User: An exposed strand offers backbone hydrogen bonds, but water can satisfy those too, so a binder has to pair with the strand while fitting the side chains around it. That is the problem at this site on a formate dehydrogenase accessory protein from Euryarchaeota.

The target sequence is: MNSSGGSCRDLLPDGELPPLPDGFVVNARTILQSMDKVNDYSAIWRRTGGMHCSLIVDRNGVVVSGVEDMGRHTTVDKVVGMAVLKGASLPDCFLVSSGRLPVDMVAKAYRAGIPVMVSNNAAFAGGIEFARKVNMTLAGFARPPNMTIYTGAGRILFS

The starting minibinder is: GSSLMSVRLWGPDGKSQIIVEVVEEEEKDEFYREVMERIEREGRRVEKIEDKGDVIIIYTRNKEGNLIVNVIIIFSEKNEPRKREILQ

The predicted pose of the binder on its target:
Amino acid sequence: MNSSGGSCRDLLPDGELPPLPDGFVVNARTILQSMDKVNDYSAIWRRTGGMHCSLIVDRNGVVVSGVEDMGRHTTVDKVVGMAVLKGASLPDCFLVSSGRLPVDMVAKAYRAGIPVMVSNNAAFAGGIEFARKVNMTLAGFARPPNMTIYTGAGRILFS
Amino acid sequence: GSSLMSVRLWGPDGKSQIIVEVVEEEEKDEFYREVMERIEREGRRVEKIEDKGDVIIIYTRNKEGNLIVNVIIIFSEKNEPRKREILQ
Repeated sequence: MNSSGGSCRDLLPDGELPPLPDGFVVNARTILQSMDKVNDYSAIWRRTGGMHCSLIVDRNGVVVSGVEDMGRHTTVDKVVGMAVLKGASLPDCFLVSSGRLPVDMVAKAYRAGIPVMVSNNAAFAGGIEFARKVNMTLAGFARPPNMTIYTGAGRILFS
Repeated sequence: GSSLMSVRLWGPDGKSQIIVEVVEEEEKDEFYREVMERIEREGRRVEKIEDKGDVIIIYTRNKEGNLIVNVIIIFSEKNEPRKREILQ
């Protein structure tokens, strides 16, 4: 028998899930262009068979921090930490991660205050539902020129 | 395809979808034909077409009755950002 919201309870010790504020917007083209940077690393990833990549990117497409690691969860922790050390405003950035996004990965971005998370692969249904609940934009299968926006499309500009 | 960008948006009901595609003005007629052929191949029924000049909106339903909307944004030399309000 599963505890109520078992995967989500580890995300907020106090149990509250306040929605992320509106305000950040980013062009879909900017997101897709940032995926090219992840795809450049994917040649190494496929050859080594285990590296994951996360990037924190500002609204203009400038990479604030980038990390490769064997553990996909670790890439998010490290890339967020690096961005904070550089003085970045995480609510004004988007996060790109390689690989599938389970709910706990999505929750890490939420805890960091990041309004937009994008993967080159699928997000799991639990992650999509979590993102919708907390007003987070979540996109997957982002492989230029294509992507799927699961929820939060109001932050995405087209042109 | 000939599009500059193709983005699929899930609707709030989890069943409807909006497919936003940006195409250069020079290629718009050919791309429109490609979209209509795709709709037919997928077995979707066209319910409404709105032509707003720089945006074409094609409302369709799939075999399950779910709304699938194609939005074609026509890019021109006067590159003004498209607002998210185009995507209802």

How do they meet?

Model: Every structure and binding outcome here is a prediction, with no measured affinity behind it. The binder's first strand pairs with the target, its Ser6, Arg8 and Trp10 making backbone hydrogen bonds along target Pro145, Met147 and Ile149. Binder Met5, Val7, Leu9 and Trp10 add nonpolar packing, Val20 reaches target Phe158 from the second strand, and Arg84 meets target Gly154 from a loop.

User: Binder Val20 rests against target Phe158. What verdict would you give V20M?

Model: Unfavourable; predicted binding falls far below that of the start, which remains the current lead. The variant has no reliably modelled position on the target. Methionine is nonpolar too, so its extra length or flexibility may be the trouble.

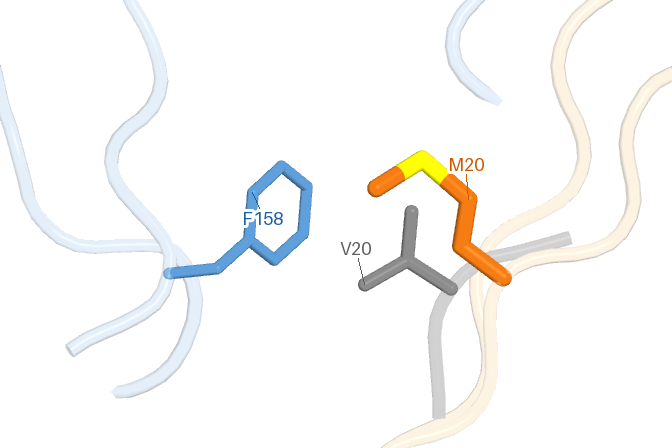
V20M is shown beside target Phe158, with the old side chain gray, the new one orange and the target's residues blue. These views use one predicted model apiece and draw its polar contacts as dashes; the text counts only contacts that most of the models share.

User: Binder Arg8, in the first strand, pairs through its backbone with target Met147 and Ile149 and leans on Thr148. Does the R8E design bind less or more avidly than the current lead?

Model: Far less avidly, by prediction, and no dependable complex emerges. Glutamate reverses the charge and is a modest strand former, either of which could unsettle the middle of the pairing.

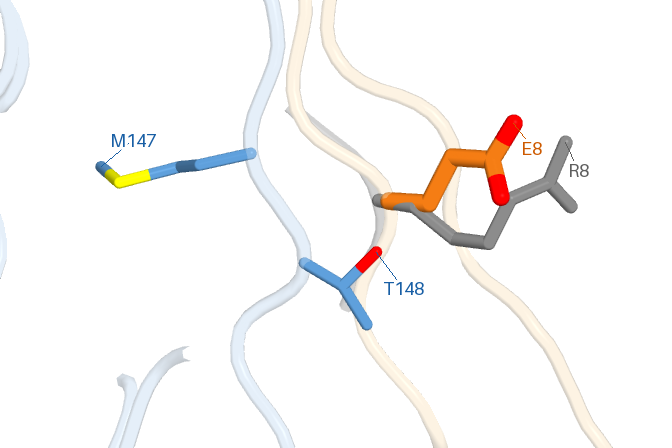
R8E is laid onto the earlier design's pose, near target Met147 and Thr148.

User: What consequence does R8V have, replacing the same arginine beside target Thr148?

Model: Predicted binding becomes stronger, and this design is now the current lead. Val8 keeps the backbone bonds to target Met147 and Ile149 but gives up the Thr148 contact. Valine branches at its beta carbon, a shape that favors strands, so it probably steadies the pairing in a way that glutamate cannot.

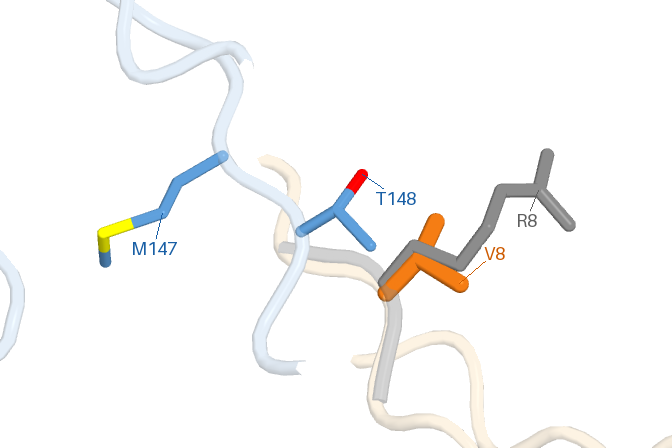
R8V is shown with target Met147 and Thr148.

User: Next along the strand, binder Leu9 touches target Ile149 and Ala153. How would you judge L9V?

Model: Favourably; computed binding goes up, and the current lead now carries R8V and L9V. Val9 stays against target Ile149 and no longer reaches Ala153. The contacts do not explain the gain, though valine's preference for strands may.

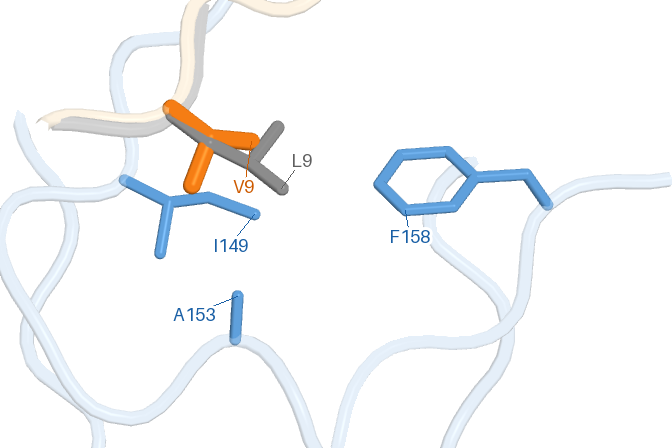
L9V appears among target Ile149, Ala153 and Phe158.

User: Binder Val7, also in the first strand, sits among target Met147, Ile149 and Phe158. Does V7M bind less or more avidly?

Model: Much less avidly in the prediction, so valine stays. Met7 keeps target Met147 and Phe158 and reaches Ala28, but loses Ile149. The longer chain seems to extend toward the target helix at the expense of a close fit against the strand.

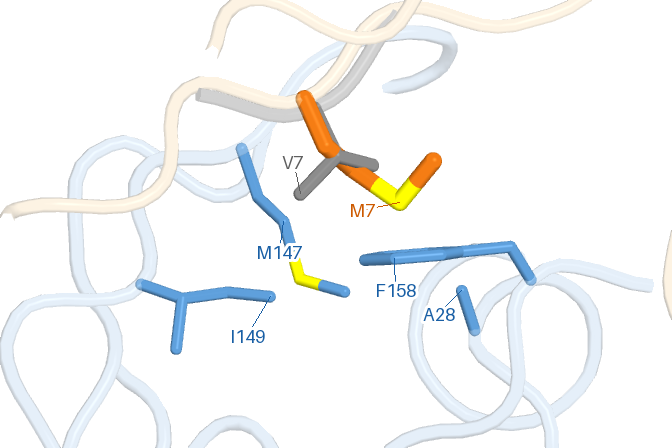
V7M is shown with target Ala28, Met147, Ile149 and Phe158.

User: What does V7W do to binding, in that same cluster of target Met147, Ile149 and Phe158?

Model: Binding is expected to become far weaker. The binder cannot be placed with confidence, so there are no new contacts to read. Tryptophan's double ring is probably too large for the space between the paired chains.

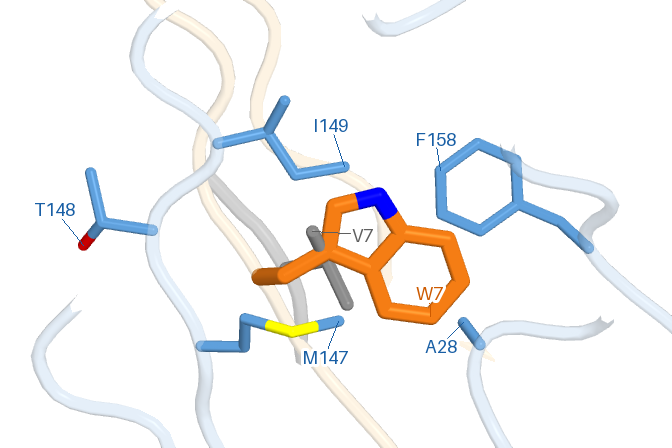
V7W is overlaid on the earlier design's pose, with target Ala28, Met147, Thr148, Ile149 and Phe158.

User: Binder Lys83 lies in a loop and has no lasting contact with the target. What is your verdict on K83R?

Model: Neutral; predicted binding is about flat, and the current lead keeps lysine. Arg83 only grazes target Phe158. The swap preserves the positive charge and adds little packing, which may be why it matters so little.

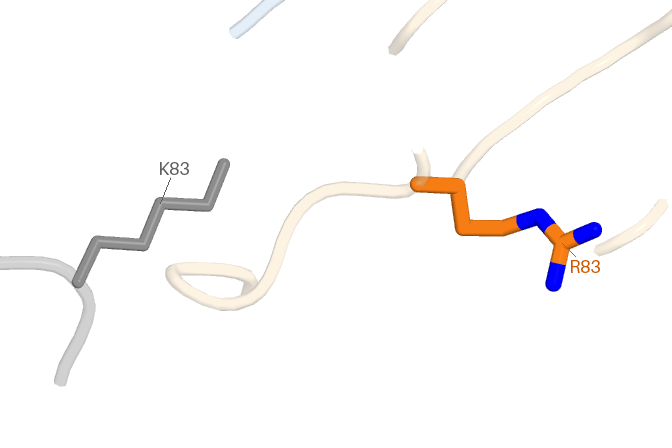
K83R is shown with the old binder laid onto the new pose and no target residue near enough to draw.

User: Back at binder Val20, against target Phe158, is V20W a less or more avid binder than the current lead?

Model: Far less avid, as modelled. Trp20 still lies against target Phe158, so that contact alone does not account for the drop. Taken with methionine, it suggests that this strand position needs a compact side chain.

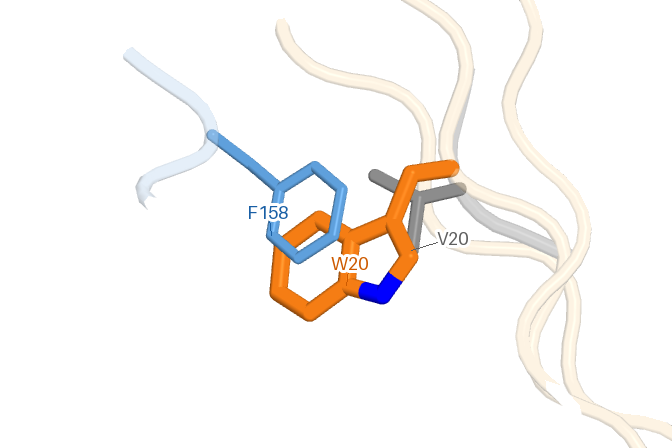
V20W appears next to target Phe158.

User: What follows from V7Y, where the binder's valine meets target Met147, Ile149 and Phe158?

Model: Predicted binding becomes much weaker, with no trustworthy bound arrangement. Tyrosine likely crowds the site, and its hydroxyl may lack a hydrogen bond partner among these nonpolar neighbours.

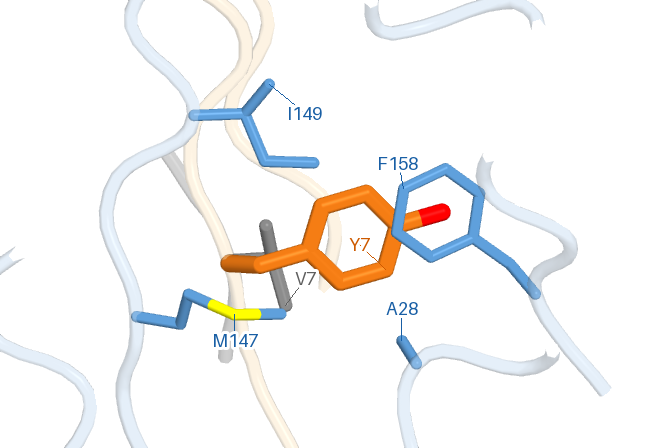
V7Y is placed on the earlier design's pose, beside target Ala28, Met147, Ile149 and Phe158.

User: And how would you rate V7F, among those same target residues?

Model: Unfavourable; computed binding goes down, though less steeply than with the other swaps here. Phe7 touches target Ala28, Leu32, Met147 and Phe158 but misses Ile149, while binder Met5 shifts from target Ala28 to Arg29. Every replacement tried for Val7 is larger and fares worse, which points to a space sized for valine. Touching more residues need not mean fitting better.

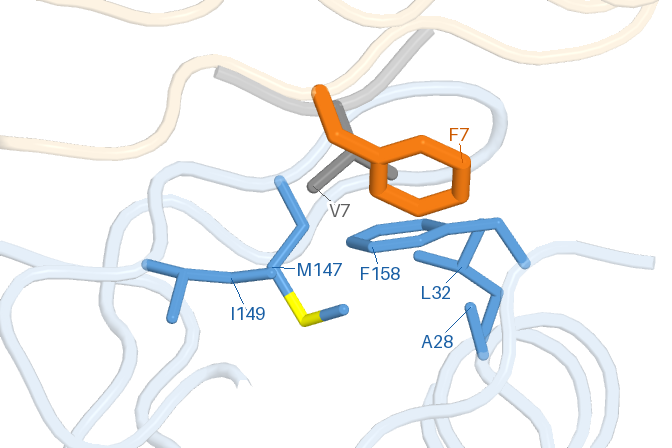
V7F is shown with target Ala28, Leu32, Met147, Ile149 and Phe158.

User: Binder Met5, in the first strand, lies against Ala28 and Leu32 of a target helix. Does M5E bind less or more avidly?

Model: Far less avidly, according to the prediction, so methionine stays. The binder adopts a different pose, with Glu5 against target Leu85. Burying a carboxylate on a nonpolar patch means stripping away its water with little in return, which plausibly disfavors the original arrangement.

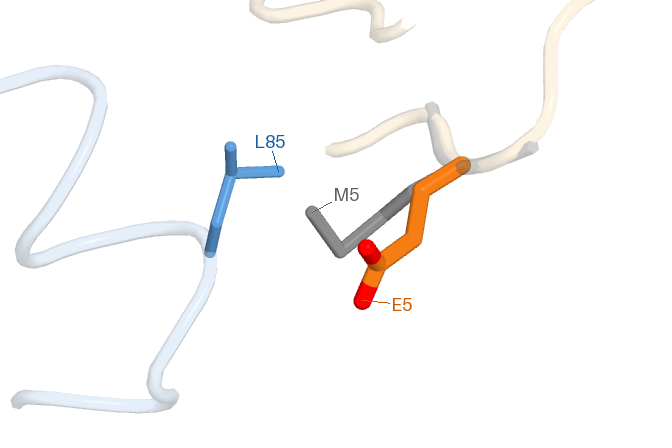
M5E is shown near target Leu85, with the old binder laid onto the new pose.

User: Binder Ile49, in the third strand, makes no consistent contact with the target. What consequence does I49V have?

Model: Essentially none; predicted binding is unchanged, and the swap is not kept. Val49 does not engage the target either, and the binder's fold presumably tolerates a side chain one carbon smaller.

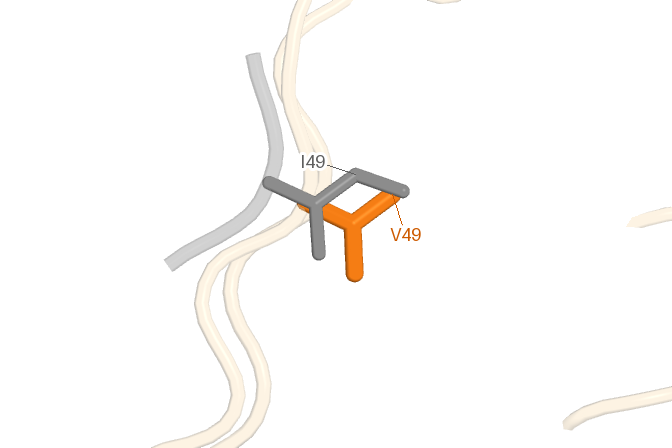
I49V is shown with no target residue close enough to include.

User: Binder Arg84 touches target Gly154 in the starting design, but in the current lead this loop residue has no stable partner on the target. What verdict does R84V get?

Model: Favourable; predicted binding rises, and R84V joins R8V and L9V in the current lead. Val84 settles against target Phe158. Elsewhere, binder Val22 gains target Ser159, and binder Pro81 gains Leu157 and Ser159. A small nonpolar side chain on the aromatic ring may help seat the whole loop along the end of the target chain.

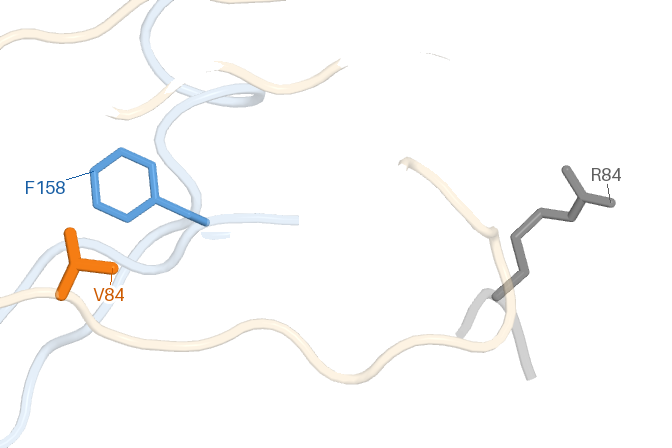
R84V appears beside target Phe158, with the old binder superposed on the new pose.

User: Binder Trp10, in the first strand, covers target Ile128, Thr148 and Tyr150 and shares a backbone hydrogen bond with Ile149. Does W10I bind less or more avidly?

Model: About equally avidly, as computed, so the current lead keeps tryptophan. Ile10 loses target Ile128 but retains Thr148, Tyr150 and the backbone bond. Either the longer reach adds little, or isoleucine's suitability for strands offsets its loss.

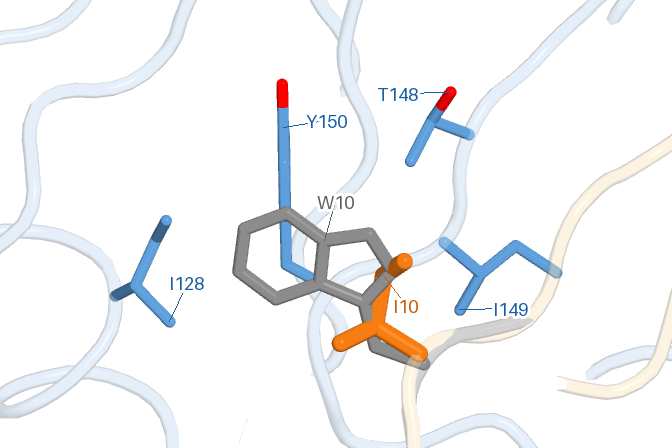
W10I is shown with target Ile128, Thr148, Ile149 and Tyr150.

User: In the binder's loop, Glu85 rests on target Ala153 and Gly154 and hydrogen bonds to the Gly154 backbone. What effect does E85L have?

Model: Little or none; expected binding is about the same, and glutamate stays. Leu85 merely brushes target Gly154, without the hydrogen bond. The lost contacts may be worth little on balance, as is common when water competes for a polar group.

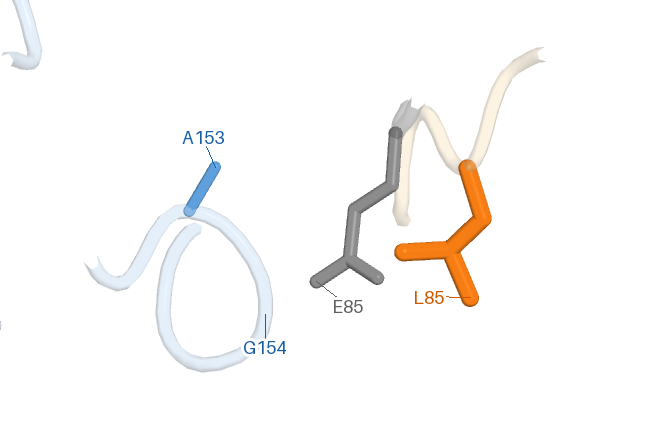
E85L appears with target Ala153 and Gly154.

User: Binder Arg82, in the same loop, makes a backbone hydrogen bond with target Phe158. How would you judge R82E?

Model: Unfavourably; predicted binding goes down, so arginine stays. Glu82 preserves the backbone bond, but binder Lys83 loses its packing against target Gly154. The charge reversal may shift the loop or sit poorly near the target chain's terminal carboxylate, though the contacts do not establish either cause.

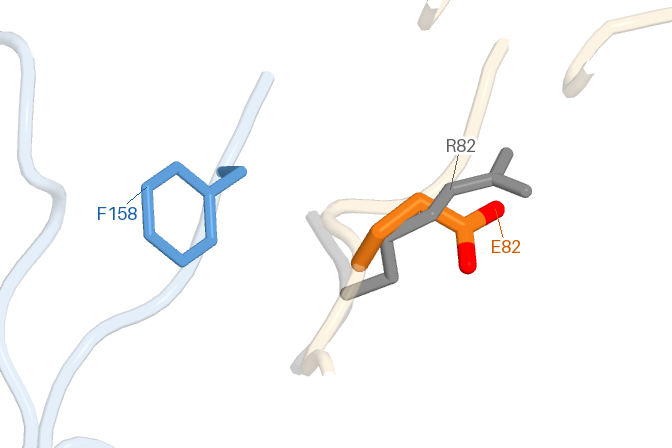
R82E is shown beside target Phe158.

User: Which design ranks best overall?

Model: The one carrying R8V, L9V and R84V, which has a confidently modelled interface and is predicted to bind far better than the start.

Its sequence is: GSSLMSVVVWGPDGKSQIIVEVVEEEEKDEFYREVMERIEREGRRVEKIEDKGDVIIIYTRNKEGNLIVNVIIIFSEKNEPRKVEILQ

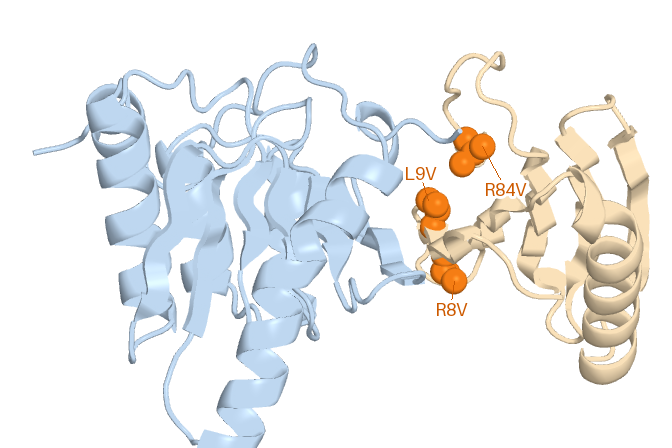
The whole final complex has the target in pale blue and the binder in pale orange, with the side chains changed by R8V, L9V and R84V as orange spheres.

User: What does this target want from a binder?

Model: The predictions favor a binder strand whose positions 6, 8 and 10 pair with the backbone of target Pro145, Met147 and Ile149, with compact, beta-branched valines at 7, 8 and 9. On either side, binder Met5 supplies a nonpolar surface for target Ala28 and Leu32, and tryptophan or isoleucine at binder position 10 covers target Thr148 and Tyr150.

They also favor nonpolar packing around target Phe158, provided by binder Val7, Val20, Ile73 and Val84. The binder loop from Pro81 to Glu85 runs along the end of the target chain, with the backbone of Arg82 bonded to target Phe158. The swaps tried at binder positions 49, 83 and 85 make little difference.

What the predictions disfavor is a longer or aromatic side chain at binder position 7 or 20, and glutamate at 5, 8 or 82. At the centre of this interface, they favor side chains that are small and suited to a strand as well as nonpolar.